# Fitting a minibinder to a DUF5348 domain

A surface that mixes helices, loops and strands poses a chemical problem. Its nonpolar groups need covering, while any charge or backbone amide that loses its water needs a new partner. Such a site is found on our target, a DUF5348 domain-containing protein from the Terrabacteria group.

The target sequence is: MSAFLGPIHARMYGKVQAVNALADTIAAFSDAQSWTSALLTDLRASLPAPSGTLEQVIDLSQIHASLSGLVDQAERRLAFAVTHAIASDAAHIQDLCTLMENQGAQAAPQTTESCVAAWQTMDTYWLDGMPCDGGVQFLQTEPDEVIWSVHGQHPTPDYWTLRIHWMQGFCTKLHLRLEMLNDNTFRLTQEG

The starting binder, a helical chain of 64 residues, is: GLNIEEIFKYIETHPDEEEIVDILEKKYSTEELGELAEQAKNSSQAEYAFLAIQFINKALERRQ

All structures and binding effects here are computed, and none is measured. Each step modifies the template, meaning the best design so far.

## The loop beside the target's strands

Step 1 is S44K. The binder's loop residue Ser44 only grazes target Gly134, Val136 and Gln137. In our computational screen, S44K is predicted to leave binding essentially unchanged. The lysine rests against target Gln137 but finds no charged partner, and the template stays.

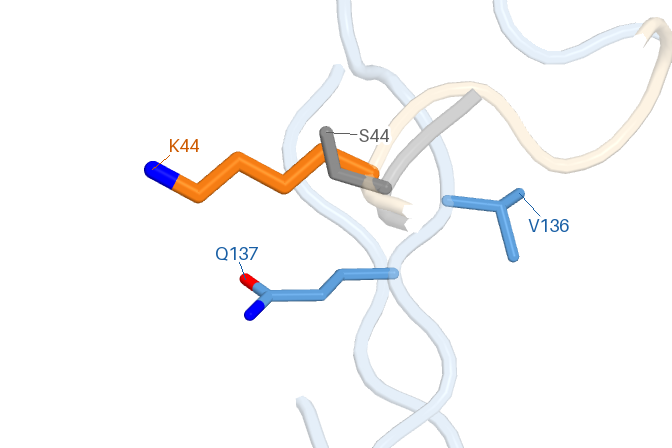
S44K near target Val136 and Gln137, with the old side chain gray, the new one orange and target residues blue. In every panel, a dashed line is a polar contact in that particular model; some don't hold up in repeat predictions, and the text doesn't count them.

Step 2, S44W, puts a large aromatic ring in place of the same lightly engaged serine. My read of the prediction is that there is probably no real difference in affinity. Tryptophan leans on target Gly134, which suggests an open position with room for bulk but no pocket to reward it.

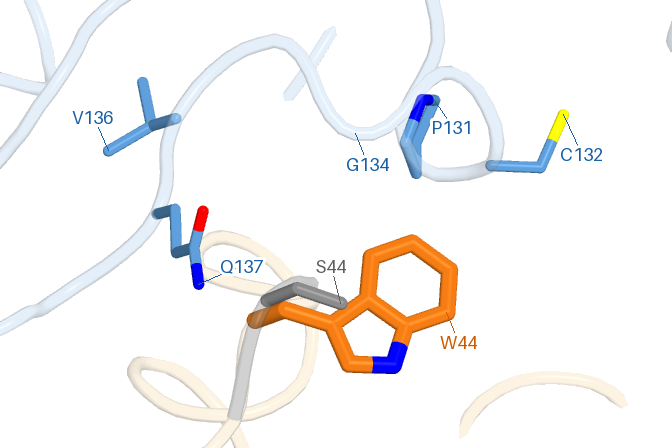
S44W with target Pro131, Cys132, Gly134, Val136 and Gln137.

## The face of helix 4

Step 3 is F50L, on the binder's helix 4, where Phe50 lies against target Arg11 and Gln120. For this variant, the interface is modelled to bind no differently. Leucine keeps those partners and also reaches target Trp119, Asp123 and Phe138, while binder Glu47 leaves target Arg11. Touching more residues need not mean fitting better.

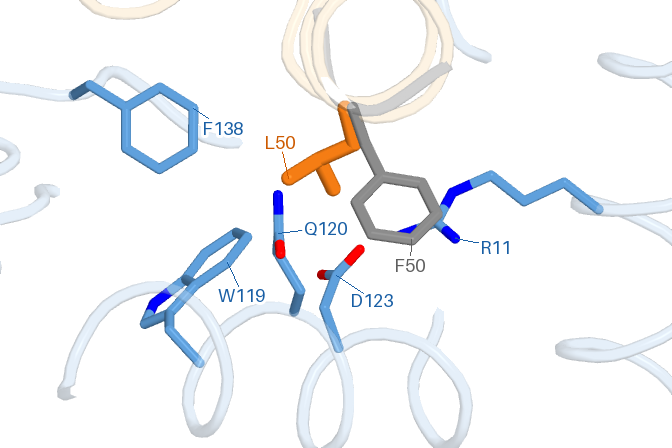
F50L with target Arg11, Trp119, Gln120, Asp123 and Phe138.

Step 4, F50I, again removes the ring from target Arg11 and Gln120. After this replacement, the binder is predicted to hold on far more tightly, and Ile50 enters the template. It packs against target Trp119, Gln120 and Phe138. Binder Lys41 gains a backbone-to-backbone hydrogen bond with target Thr141 and a salt bridge with target Glu142. Since leucine reaches the same aromatic rings, shape is the likely difference: isoleucine branches closer to the backbone and may seat the helix better.

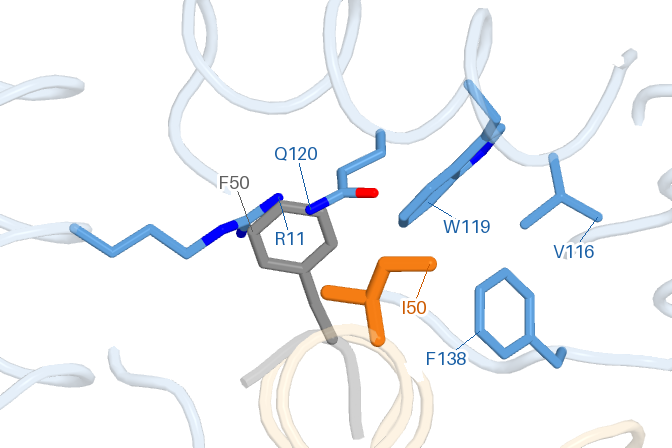
F50I with target Arg11, Val116, Trp119, Gln120 and Phe138.

Step 5 is Y48D. Binder Tyr48 covers target Ile8 and Pro131. Under this variant, interaction is expected to be strongly disfavoured. No reliable bound arrangement emerges, plausibly because a short, charged side chain is a poor cover for that nonpolar patch.

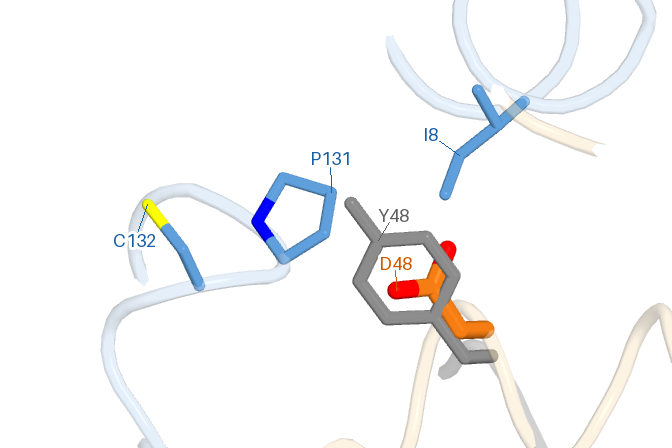
Y48D with target Ile8, Pro131 and Cys132.

## Helix 1, helix 3 and the face between them

Step 6 is T13E, on binder helix 1, where Thr13 just brushes target Phe4. Swapping in glutamate is predicted to leave a weaker binder. The new side chain makes the same faint contact, so the contacts do not explain the loss.

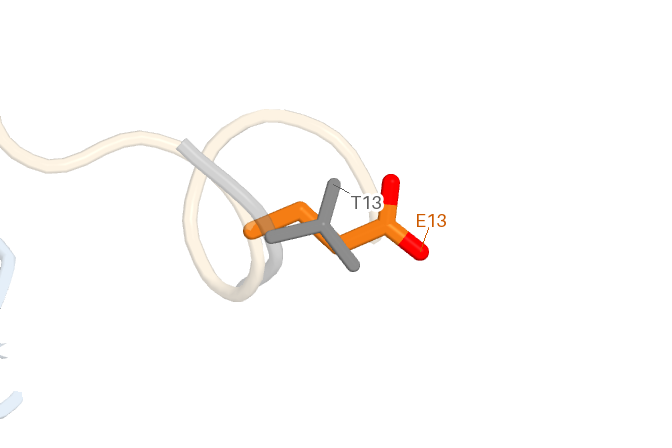
T13E, with no target residue near enough to draw.

Step 7 combines S43Y/S44T/I50Q. In the template, binder Ser43 shares a backbone hydrogen bond with target Phe138, Ser44 touches target Gln137, and Ile50 meets target Trp119, Gln120 and Phe138. The screen predicts much weaker binding. Gln50 hydrogen-bonds to target Gln120 but leaves Phe138, Tyr43 lacks the backbone bond, and binder Lys41 loses the bonds it gained in step 4. Grip on the strands seems to suffer, though no single replacement can be blamed.

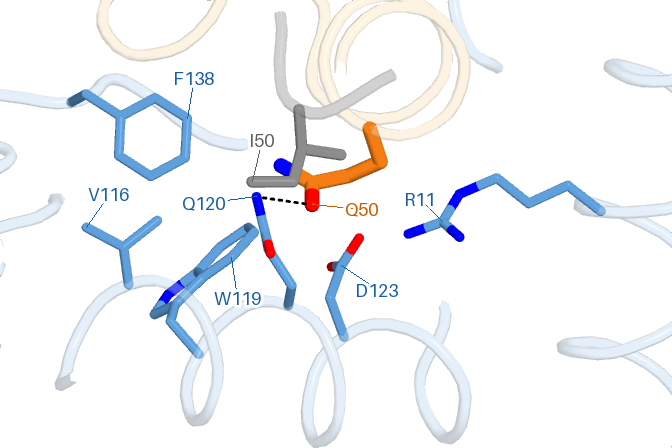
I50Q with target Arg11, Trp119, Gln120 and Phe138 among the residues drawn.

Step 8 is P15D/Y48L/L51I. Binder Pro15 rests on target Phe4, Tyr48 on target Ile8 and Pro131, and Leu51 on target Ile8 and Arg11. I read this prediction as a probable large loss in affinity. Each new residue keeps the old partners, although binder Lys41 loses its backbone-to-backbone bond with target Thr141. These contacts hardly account for so large a drop.

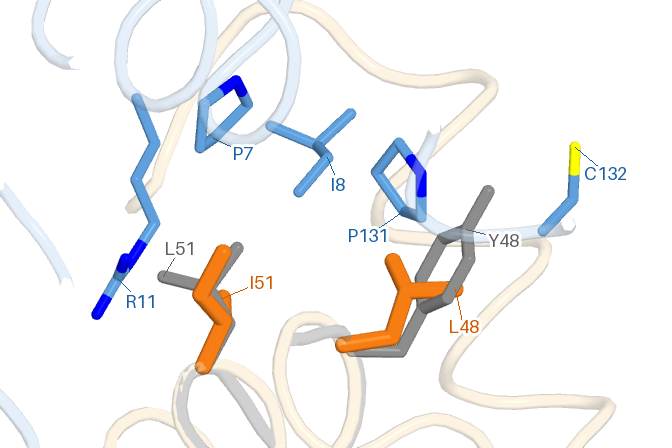
L51I and Y48L with target Pro7, Ile8, Arg11, Pro131 and Cys132.

Step 9 is K41Y, on binder helix 3. Lys41 hydrogen-bonds to target Thr141 and pairs with the charge of target Glu142. For the tyrosine variant, the computed interface binds far worse, and the binder has no dependable placement. A rigid, neutral ring may fit poorly where a flexible cation lay along a polar strand.

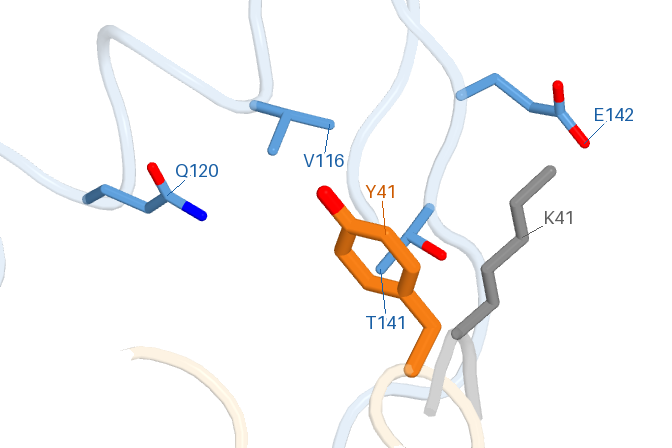
K41Y with target Val116, Gln120, Thr141 and Glu142.

## The target's N-terminal segment

Step 10 is H14I, in the binder loop after helix 1, where His14 barely reaches target Gly6 and Pro7. After H14I, the binder is expected to hold on more tightly, and the replacement joins the template. Ile14 itself only skims target Leu5, Gly6 and Pro7. However, binder Ile11 and Glu12 now form backbone hydrogen bonds with target Ile8 and Gly6 respectively, and binder Glu17 meets target Pro7. The benefit is probably indirect, through better positioning of the neighbouring backbone.

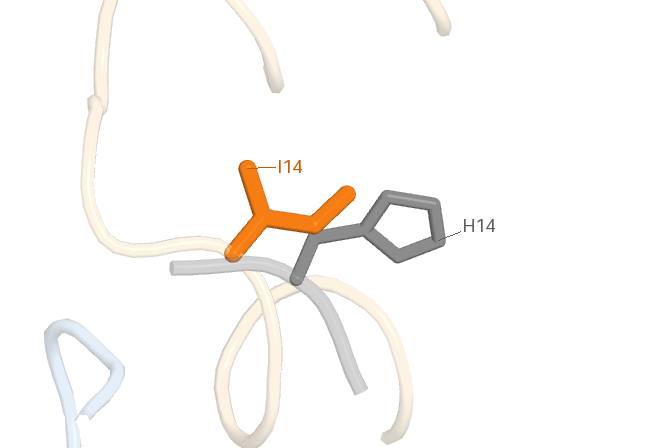
H14I, with no target residue close enough to show.

Step 11 is E12K. Besides its backbone bond to target Gly6, binder Glu12 packs against target Ile8. Under this charge reversal, interaction is predicted to be heavily disfavoured, with no trustworthy model of the complex. The charge may matter, but the old contacts include no salt bridge and leave the cause open.

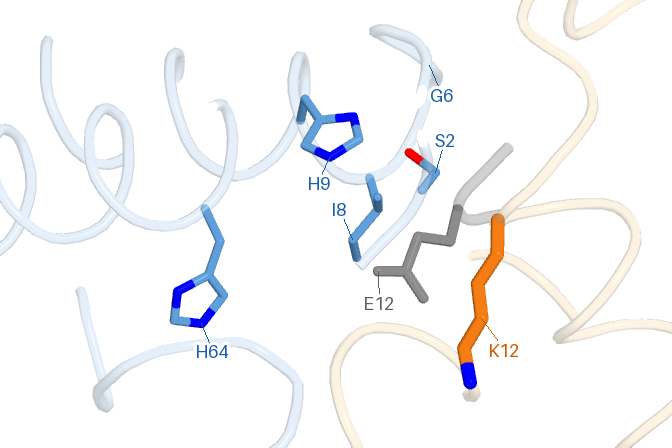
E12K with target Ser2, Gly6, Ile8, His9 and His64.

## The strands and their surroundings

Step 12 is N42H, at the end of binder helix 3, where Asn42 grazes target Phe138 and Leu139. Swapping in histidine should leave an equally good binder, by prediction, so the template stands. His42 also brushes target Gln140, and binder Gln45 bonds to the backbone of target Cys132. Binder Lys41 loses its salt bridge and backbone-to-backbone bond, so gains and losses may cancel.

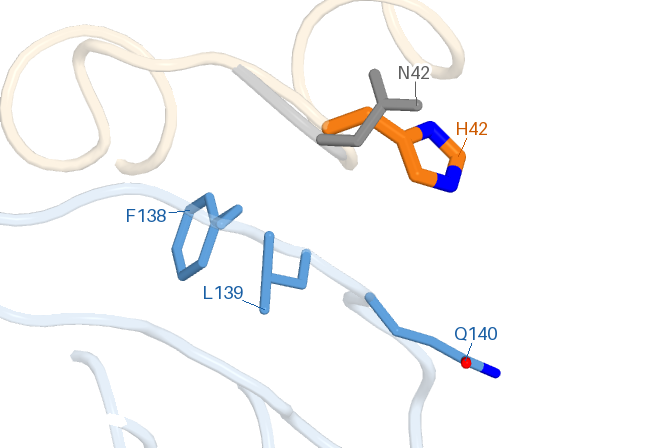
N42H with target Phe138, Leu139 and Gln140.

Step 13 is E47T. Binder Glu47 forms a salt bridge with target Lys15 and touches target Pro131 and Val136, but sits near the like charges of target Asp123 and Asp128. The screen predicts about the same binding, and the template is kept. Thr47 packs against target Ile8 and Pro131, while the binder's Glu12 backbone bond and Lys41 salt bridge lapse. Relief from repulsion may offset the lost attractions.

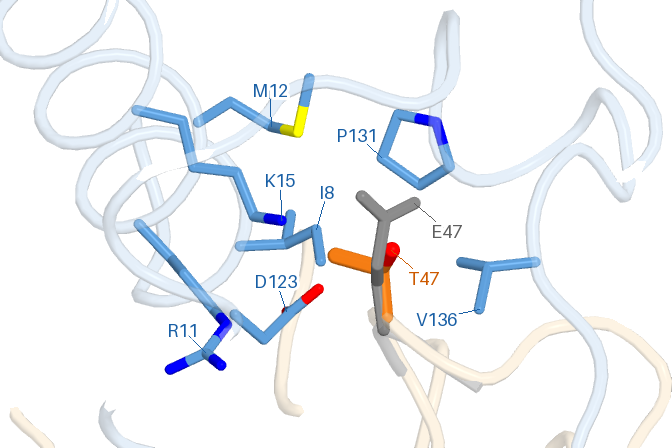
E47T with target Ile8, Lys15, Asp123, Pro131 and Val136 among the residues drawn.

Step 14 is P15L/K41N/S43N. Binder Pro15 touches target Phe4, Lys41 engages target Thr141 and Glu142, and Ser43 bonds to the backbone of target Phe138. My reading of the computation is a probable steep fall in affinity. Leu15 gains a backbone bond with target Leu5, and Asn43 keeps the one with target Phe138. Asn41 still bonds to target Thr141 but has neither lysine's packing nor its salt bridge. That may contribute, though the effects cannot be separated.

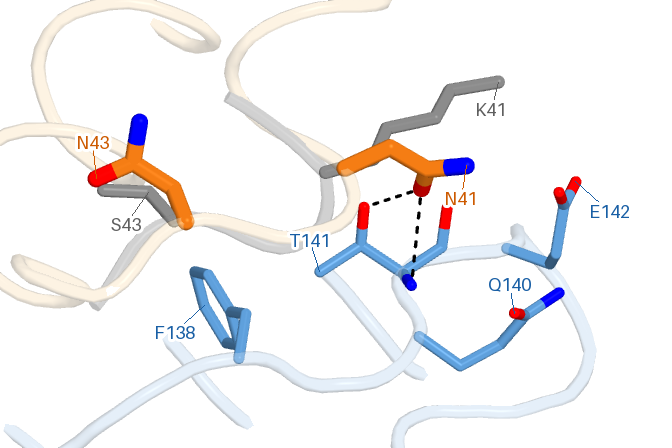
K41N and S43N with target Phe138, Gln140, Thr141 and Glu142.

Step 15 is E12P/A40V/S43I. Binder Glu12 and Ser43 make backbone bonds with target Gly6 and Phe138 respectively, and binder Ala40 lightly touches target Phe138. The modelled interface binds far worse, and no convincing arrangement is found. Proline lacks an amide hydrogen and can distort a helix, which makes it a suspect, but either other replacement could share the blame.

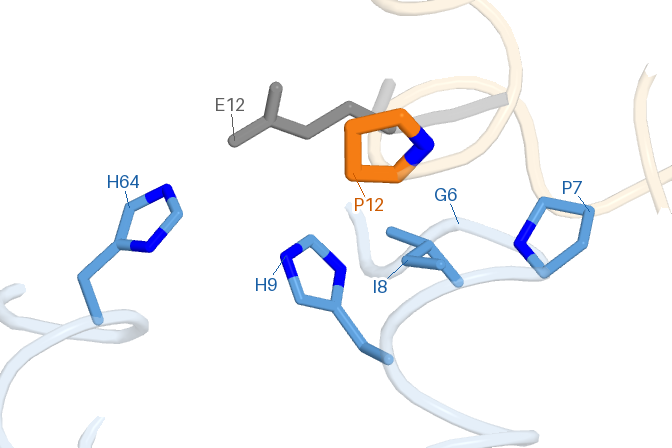
E12P, laid onto the earlier design's pose, with target Gly6, Pro7, Ile8, His9 and His64.

Step 16 is N42H/S44K/E47T. Binder Asn42 skims target Phe138 and Leu139, Ser44 touches target Gln137, and Glu47 lies among the target's mixed charges. After these replacements, the binder is predicted to hold on more tightly, and all three enter the template. His42 stays peripheral, Lys44 rests on target Gln137, and Thr47 meets target Ile8 and Pro131. Binder Gln54 now reaches target Gln120. Each replacement looked neutral alone (S44K on the starting design), so small effects may be adding up.

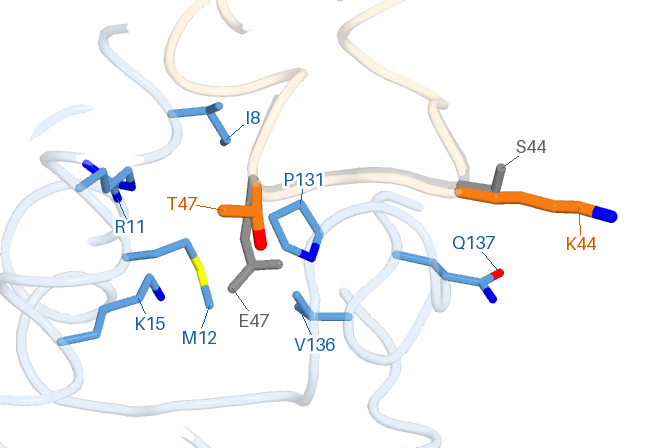
E47T and S44K with target Ile8, Lys15, Pro131, Val136 and Gln137 among the residues drawn.

## Helix 1 and its loop

Step 17 is I11P. Binder Ile11 packs against target Ile8 and shares a backbone hydrogen bond with it. Under this variant, interaction is computed to be strongly disfavoured. Pro11 merely grazes target His9, the backbone bonds of binder positions 11 and 12 vanish, and binder Thr47 and Leu51 lose target Ile8 and Pro7 respectively. Proline probably distorts the backbone that aligns this part of the interface.

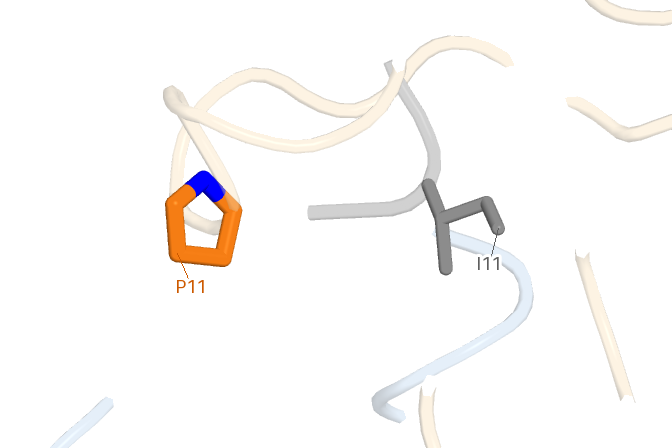
I11P, with the old binder laid onto the new pose and no target residue near enough to draw.

Step 18 is T13Q/P15F/K44S. Binder Thr13 brushes target Phe4, Pro15 skims target Leu5, Gly6 and Pro7, and Lys44 rests on target Gln137. Swapping in these three is expected to leave a much weaker binder. The contacts barely change, apart from Phe15 grazing target Glu55, and offer no explanation. Losing proline's constraint on the loop is one possibility.

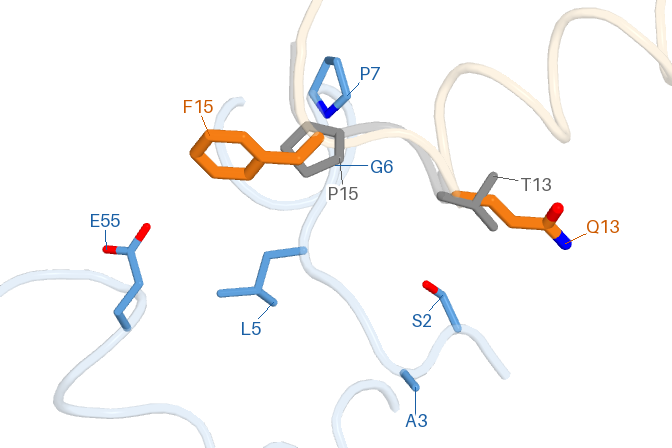
P15F and T13Q with target Leu5, Gly6, Pro7 and Glu55 among the residues drawn.

## The interface as a whole

The best design comes from step 16 and carries H14I/N42H/S44K/E47T/F50I. It is predicted to bind far better than the start, with a confidently modelled interface.

Its sequence is: GLNIEEIFKYIETIPDEEEIVDILEKKYSTEELGELAEQAKHSKQATYAILAIQFINKALERRQ

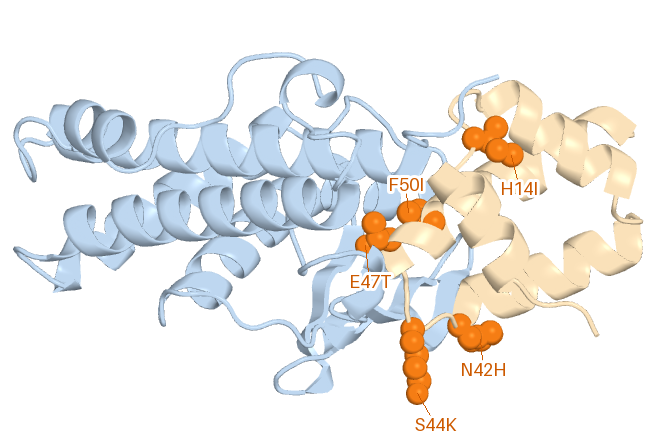
The final complex, with the target pale blue, the binder pale orange and side chains that differ from the start as orange spheres.

The predictions favor a nonpolar centre on binder helix 4. Position 50 does best with isoleucine against target Trp119 and Phe138, while Tyr48 and Leu51 cover the patch formed by target Pro7, Ile8 and Pro131. Backbone hydrogen bonds flank this centre: binder Ile11 and Glu12 pair with target Ile8 and Gly6, apparently helped by Ile14, and binder Ser43 and Ala46 pair with target Phe138 and Val136. Lysine is favored at binder position 41, against target Thr141, although its salt bridge appears dispensable. Binder positions 42, 44 and 47 are more tolerant, and do best with histidine, lysine and threonine together.

The predictions argue against aspartate at binder position 48, tyrosine at 41, proline at 11, lysine at 12 and glutamate at 13. Every variant replacing binder Pro15 or Ser43 also fares poorly, but always alongside other changes, so keeping those two is only a precaution.